Side-chain changes in a minibinder against a Blastopirellula CBS domain-containing protein

The site on this CBS domain-containing protein from Blastopirellula poses a mixed chemical problem. Its helices display mostly nonpolar side chains, while its loops add polar groups and a positive charge, so a binder must cover oily surface without burying polar atoms unpaired.

Target sequence: MTGFQLHLTTESVTQLHPVAPLKVDESESLAAVLQKMREQKVGAVLVTKASHMTGIFTERDVLQLMAQQADLTEPISQRMKRSVVLARRCENVATAIKKMAAGGHRRLPLVDANGQPVGMITAAGVLHYLVEHFPEAVYNLPPTERSSAEREGA

Starting design, a helical minibinder of 66 residues: SQEELYEALIALAERFLAKSFDDGSPSSRAVRASIRRFREEVENGKEPSPEALRDFLKGLKLILAR

Structure prediction before any mutation:
């Protein structure tokens, strides 16, 4: 197992710089949620009931509403996605990366032990993590062609 | 699996590039080419070379700098 793989399988998902989620209650109208998304300049919201996550609503869903000329007075619970792939705080970076890739998700909600949303993992956060932890200088010398003794002798 | 992890990284990078960096410039084409080369090595069932991994990570750095 390379140092790259070991690092990804041992580091917590909290190292992915999760962003603060915009949270909305299930009963909020689509109109109110859309206004909040515009004001906060976010592409997704996490939907809650009694502080527990119950769904997600994204900019892709907004496009569908517009195409369908949906009634914006409806509560967001009518249009949110209820089956949500998420990460827990105890999961490692590699698991989060695999979850995002397998589902085609650009965002992965992060929940605590009680199911309460505490963050949002983004593709940008993953890419930043990789760049921060694997600097260009480390990869200038092929590690598989050298032992530690040979590296020191060079 | 290790192959599964590399495939996941490639998928994330490609989605992010398409959204954030793909302006048709020589830089964006070079980054796309480095991702394609990394993908080819992973798909051949071999551990990607240190050079391929380095060029992939350099490409990610350029994407994020925009």

All structures and binding effects described here are calculated and await testing at the bench. Each mutant is built on, and compared with, the best design so far.

1. Where the changes Ala30 to Ser and Ala52 to Val are made, predicted affinity climbs steeply. Neither binder position, in helices 2 and 3 respectively, has a steady target contact before or after, but the binder settles differently. Its Tyr6 moves from target Phe4 to Phe134, its Ala8 gains target Ala94 and its Leu12 gains target Ala101, while its Leu9 and Phe16 leave target Phe4 and Ala124. The effect is presumably indirect and cannot be assigned to either change alone. Both are carried forward.

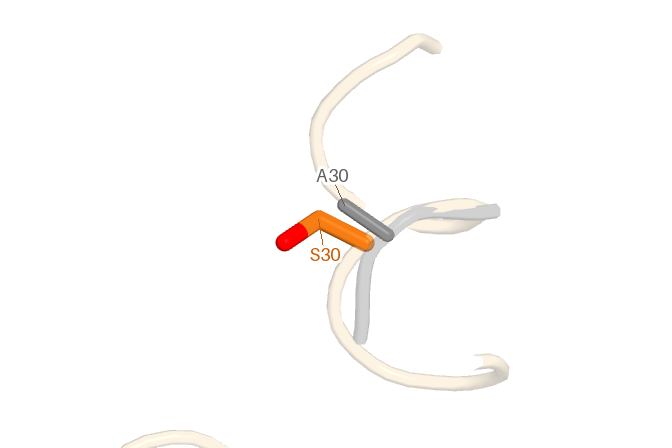
Ala30 to Ser, with the old side chain in gray and the new in orange; target residues, blue in other close-ups, are too distant to be drawn. Only one of the repeated predictions is pictured each time, with dashes for its possible hydrogen bonds; the description keeps to bonds found in a majority of the models.

2. As modelled, Leu53 to Met is essentially a non-event for binding. In binder helix 3, leucine rests against target Phe134; methionine keeps that contact and also reaches target Ala137. One nonpolar chain apparently stands in for another of similar size. Leu53 stays.

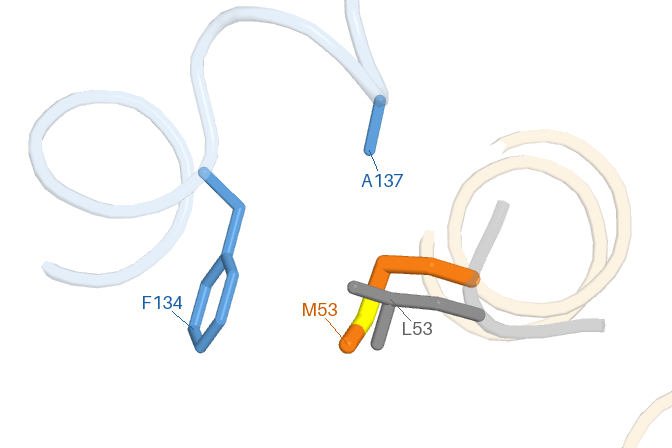
Leu53 to Met, beside target Phe134 and Ala137.

3. With Ala8 to Met and Leu64 to Tyr installed, the design is expected to be a far inferior binder. Ala8 in helix 1 nestles among target Ala94, Ile97 and Lys98. Leu64 in helix 3 lies against target Ala123 and Leu127, its backbone hydrogen-bonded to target Arg106. The mutant cannot be placed reliably on the target. Either larger side chain could crowd the interface, and neither is kept.

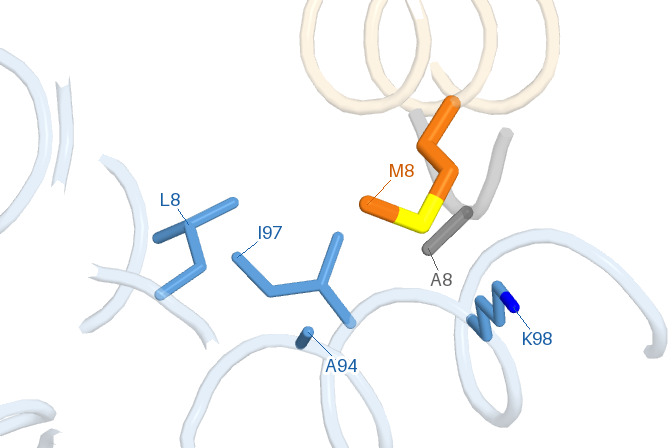
Ala8 to Met, with target Leu8, Ala94, Ile97 and Lys98.

4. Where Leu5 to Gln, Leu12 to Phe and Phe16 to Tyr are introduced in helix 1, computed affinity drops sharply. Binder residue 5 leaves target Tyr129 and hydrogen-bonds to the backbone of target Leu6 and Leu8. Residue 12 keeps target Ile97 but trades Met100 and Ala101 for Ala123 and Val126, and residue 16 keeps target Arg106 but trades Gly104 and His105 for Ala123. The binder shifts, and the new hydrogen bonds seemingly fail to repay the disturbed packing. All three changes are dropped.

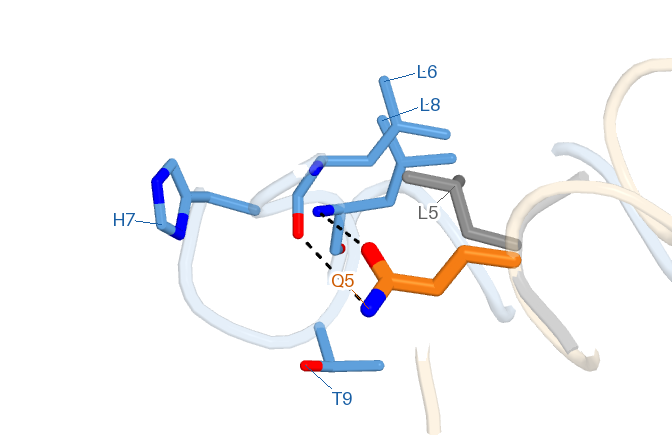
Leu5 to Gln, with target Leu6, His7, Leu8 and Thr9.

5. By the calculation, Lys19 to Met is a gain for binding. The helix 1 lysine hydrogen-bonds to the backbone of target Gly104, whereas methionine lies against that glycine. Lys19 is close to target Arg106 in the starting design, so relief of charge repulsion may contribute alongside the nonpolar contact. Met19 joins the best design so far.

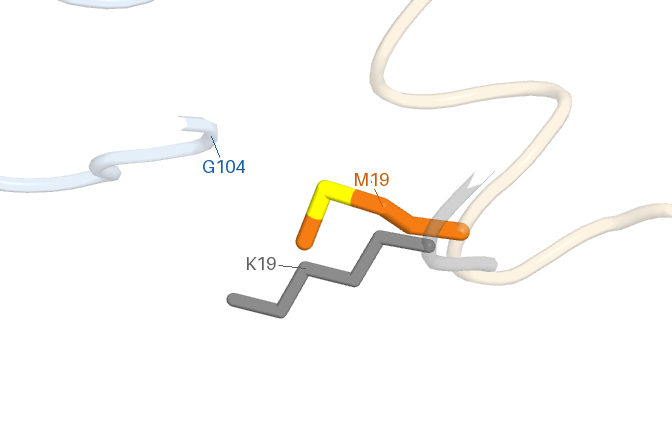
Lys19 to Met, next to target Gly104.

6. With Gln2 to Arg and Arg15 to Lys installed in helix 1, the mutant is predicted to be a roughly equivalent binder. Residue 2 only grazes the target, at Phe134 before and His7 after. Lys15 retains arginine's contacts with target Ala101 and Gly104 but loses its hydrogen bonds to the backbone of target Ala101 and Ala102, which suggests that those bonds add little. Neither change is adopted.

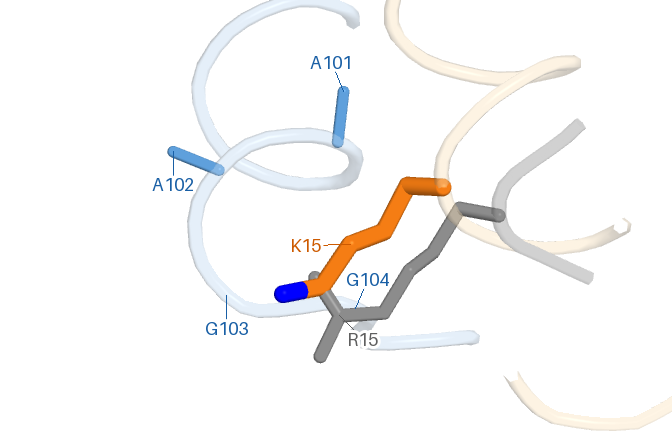
Arg15 to Lys, along target Ala101 through Gly104.

7. Where Phe16 to Leu and Met19 to Gln are made together, modelled affinity falls a long way. Binder Phe16 covers the target loop of Gly104, His105 and Arg106; leucine instead meets target Ala123 and Leu127. Gln19 gives up target Gly104 for a hydrogen bond to Arg106. The binder moves, and its Tyr6, Ala8 and Leu9 lose target Phe134, Ala94 and Leu130, respectively. The loop may prefer broad nonpolar cover, although the two effects cannot be separated. Phe16 and Met19 remain.

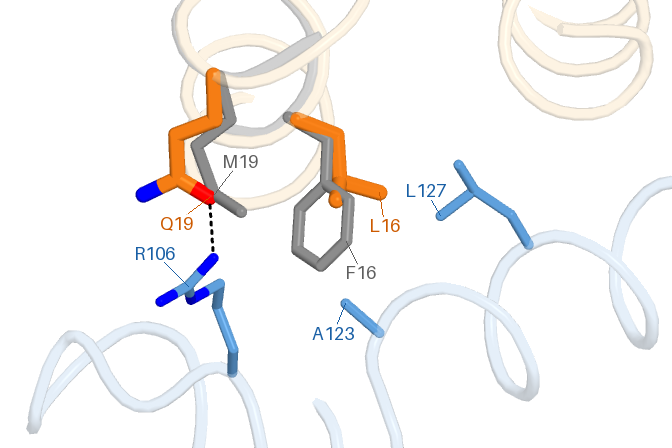
Phe16 to Leu and Met19 to Gln, with target Arg106, Ala123 and Leu127.

8. As computed, Leu53 to Asn is a heavy loss for binding. In the best design so far, this leucine touches target Phe134 and Ala137; with asparagine, no dependable bound arrangement emerges. A short amide likely sheds water at a cost that these nonpolar partners cannot repay, a problem methionine does not face. The change is discarded.

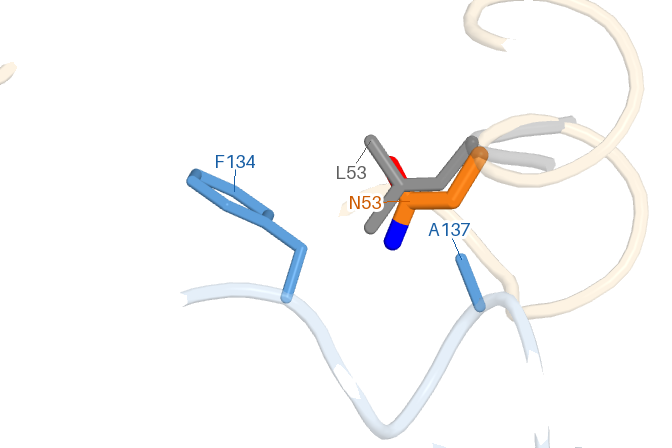
Leu53 to Asn, overlaid on the earlier complex near target Phe134 and Ala137.

9. With Leu5 to Tyr, Leu57 to Ala and Ile63 to Leu installed, the prediction is for a much poorer binder. Beforehand, Leu5 contacts target Tyr129 and Phe134, Leu57 in helix 3 contacts target Leu130 and Phe134, and the Ile63 backbone hydrogen-bonds to target Arg106. The mutant's placement is uncertain. Added bulk at position 5 or lost bulk at 57 could spoil the fit around target Phe134, and an effect at 63 is not excluded. None is retained.

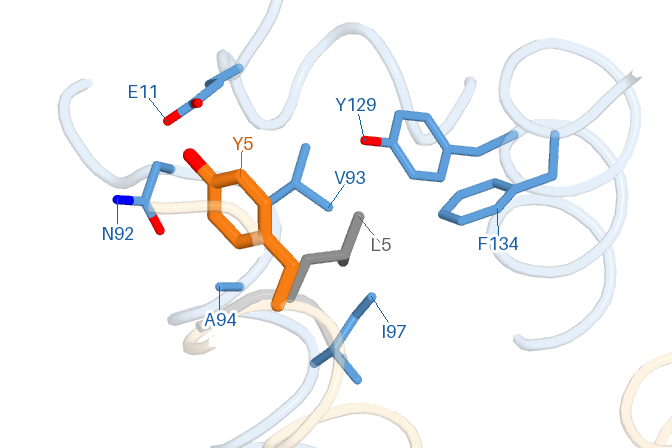
Leu5 to Tyr, overlaid on the earlier complex among target residues including Ala94, Ile97, Tyr129 and Phe134.

10. Where Leu53 to Met is made again, now alongside Met19, predicted affinity is about preserved. Methionine holds target Phe134 but not Ala137, and binder Leu60 picks up target Leu127. Again the two nonpolar side chains appear interchangeable, and the best design so far is unchanged.

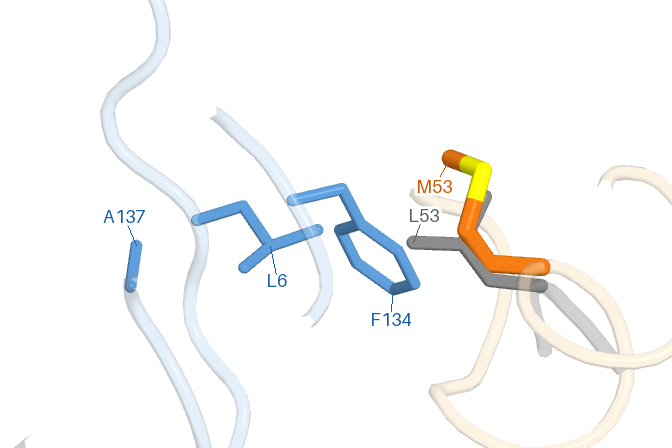
Leu53 to Met, with target Leu6, Phe134 and Ala137.

11. In the model, Leu12 to Ile is a major loss for binding. Leucine sits against target Ile97, Met100 and Ala101; isoleucine keeps these and adds target Ala123 and Leu127. However, the binder is repositioned, and its Tyr6, Ala8 and Arg15 lose their packing against target Phe134, Ala94 and Ala101. Isoleucine branches closer to the backbone and may seat helix 1 less well despite touching more residues. Leu12 is kept.

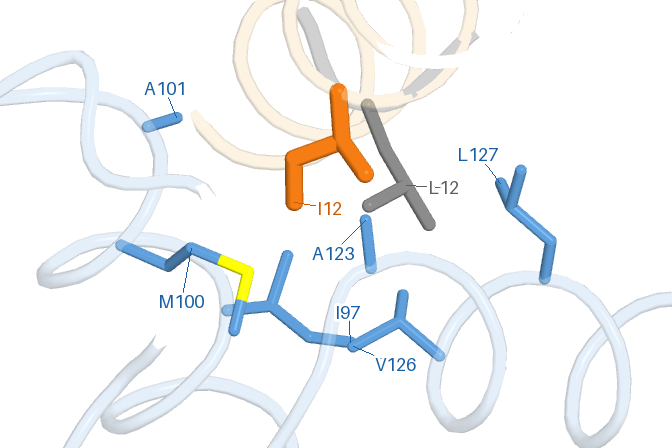
Leu12 to Ile, with target Ile97, Met100, Ala101, Ala123, Val126 and Leu127.

12. With Pro50 to Leu, Arg54 to Glu and Arg66 to Lys installed, the design is expected to bind far more weakly. In helix 3, Pro50 brushes target Ala137 and Arg54 leans on it, while the terminal Arg66 skims target Arg106. No trustworthy complex is obtained for the mutant. Losing proline could alter the helix, or glutamate could repel target Glu136, but neither idea is tested separately here. The changes are set aside.

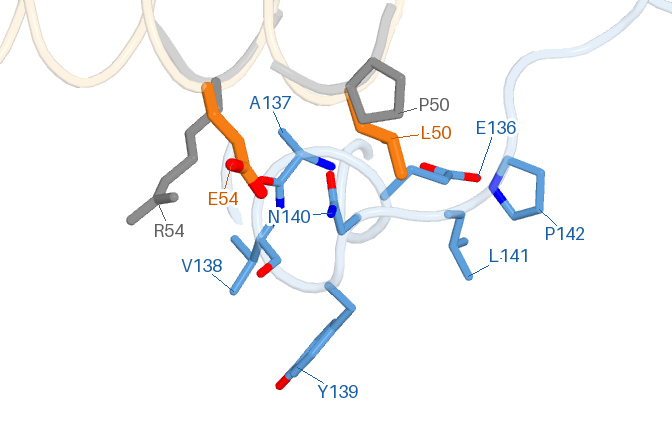
Arg54 to Glu and Pro50 to Leu, overlaid on the earlier complex beside target Glu136 through Pro142.

13. Where Arg15 to Lys and Leu57 to Ala are combined, computed affinity plunges. Arg15 engages target Ala101, Ala102 and Gly104, and Leu57 spans target Leu130 and Phe134; the mutant's contacts cannot be assigned with confidence. Because Lys15 is tolerated in mutant 6, suspicion falls on Ala57, which is probably too short to cover that nonpolar pair. Neither change is carried forward.

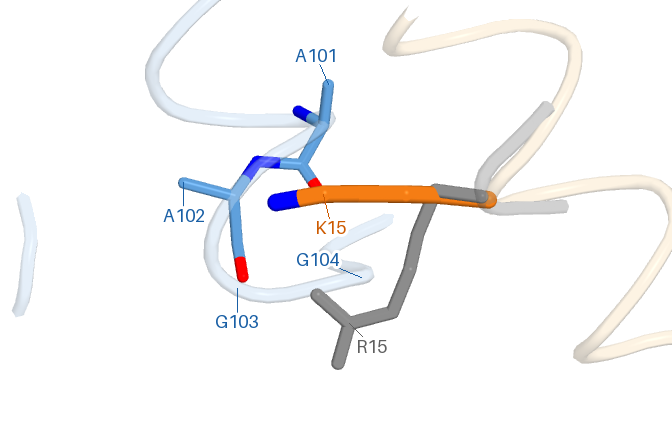
Arg15 to Lys, overlaid on the earlier complex by target Ala101 through Gly104.

14. By prediction, Ala8 to Glu is a severe loss for binding. The alanine methyl fits among target Ala94, Ile97 and Lys98, and glutamate leaves the binder without a well-defined position. Pairing with target Lys98 might seem attractive, but the space is probably too tight and nonpolar for a carboxylate. Ala8 stays.

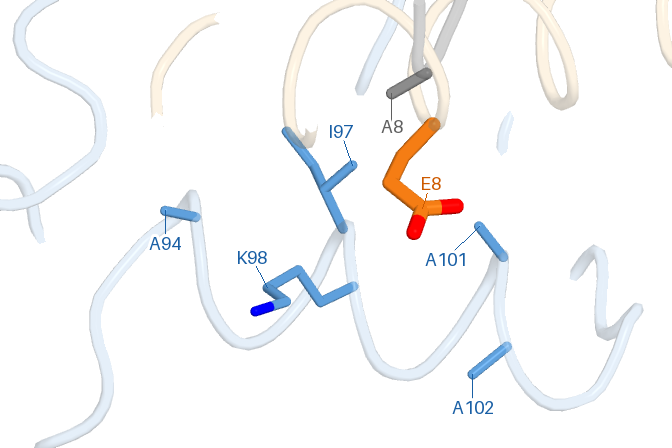
Ala8 to Glu, with target Ala94, Ile97, Lys98, Ala101 and Ala102.

15. With Pro50 to Val installed, the model gives a greatly inferior binder. Proline makes only glancing contact with target Ala137, and the mutant has no reliable docking, so contacts do not explain the result. Proline may help shape the start of helix 3, which would also fit mutant 12. It is retained.

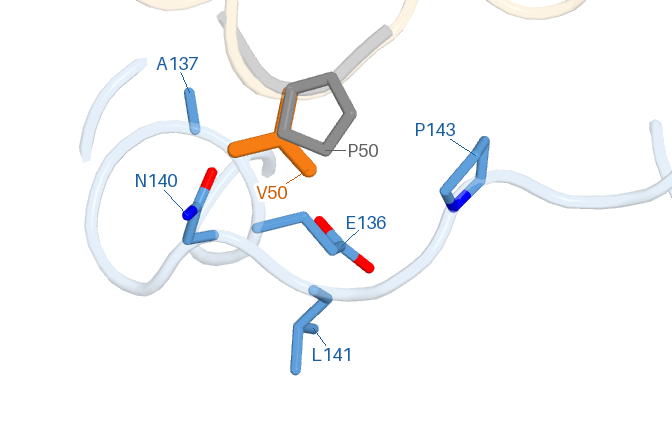
Pro50 to Val, overlaid on the earlier complex near target Glu136, Ala137, Asn140, Leu141 and Pro143.

16. Where Arg15 to Lys, Leu53 to Met and Ala65 to Leu are made, predicted affinity climbs. Lys15 keeps target Ala101 and Gly104 without arginine's hydrogen bonds, and Met53 keeps target Phe134 and Ala137. At the end of helix 3, Ala65 scarcely reaches target Arg106, whereas Leu65 lies across target Ala123, Ala124 and Leu127. Binder Leu60 gains target Leu127, and binder Leu57 loses target Phe134. Since the first two changes appear in neutral mutants, added nonpolar cover from Leu65 is a plausible explanation, but it is never tested alone. All three are kept.

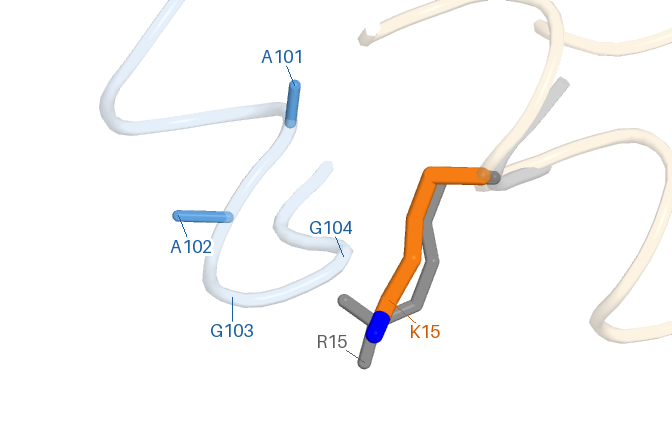
Arg15 to Lys, with target Ala101, Ala102, Gly103 and Gly104.

Mutant 16 is the best design overall, with a confidently modelled interface and far better predicted binding than the start. It carries Lys15, Met19, Ser30, Val52, Met53 and Leu65.

Final sequence: SQEELYEALIALAEKFLAMSFDDGSPSSRSVRASIRRFREEVENGKEPSPEVMRDFLKGLKLILLR

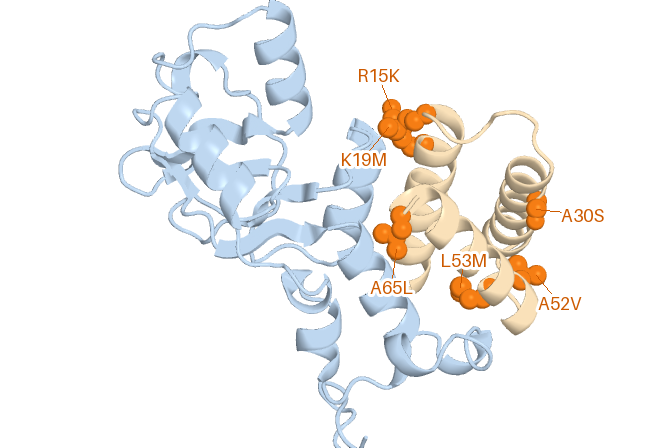
The final complex, with the target pale blue, the binder pale orange and side chains that differ from the start as orange spheres.

The predictions favor a largely nonpolar face built from binder helices 1 and 3. In helix 1, they favor a small Ala8 against target Ala94, Ile97 and Lys98, and leucine rather than isoleucine at 12 against target Ile97, Met100 and Ala101. Phe16 and Met19 cover the target loop around Gly104, while position 15 appears to accept arginine or lysine. Binder Leu5, Tyr6 and Leu9 extend the face toward target Tyr129, Leu130 and Phe134.

In helix 3, the favored design has leucine or methionine at 53 against target Phe134, and leucines at 57, 60, 64 and 65 along the target helix from Ala123 to Leu130. The backbone of binder residues 63 and 64 hydrogen-bonds to target Arg106. Pro50 and the Ser30 and Val52 pair are worth keeping despite little or no target contact. The predictions argue against a larger or charged residue at 8, a short polar one at 53 and lysine at 19, and, less certainly, against trimming Phe16 or Leu57 or trading nonpolar packing for new hydrogen bonds.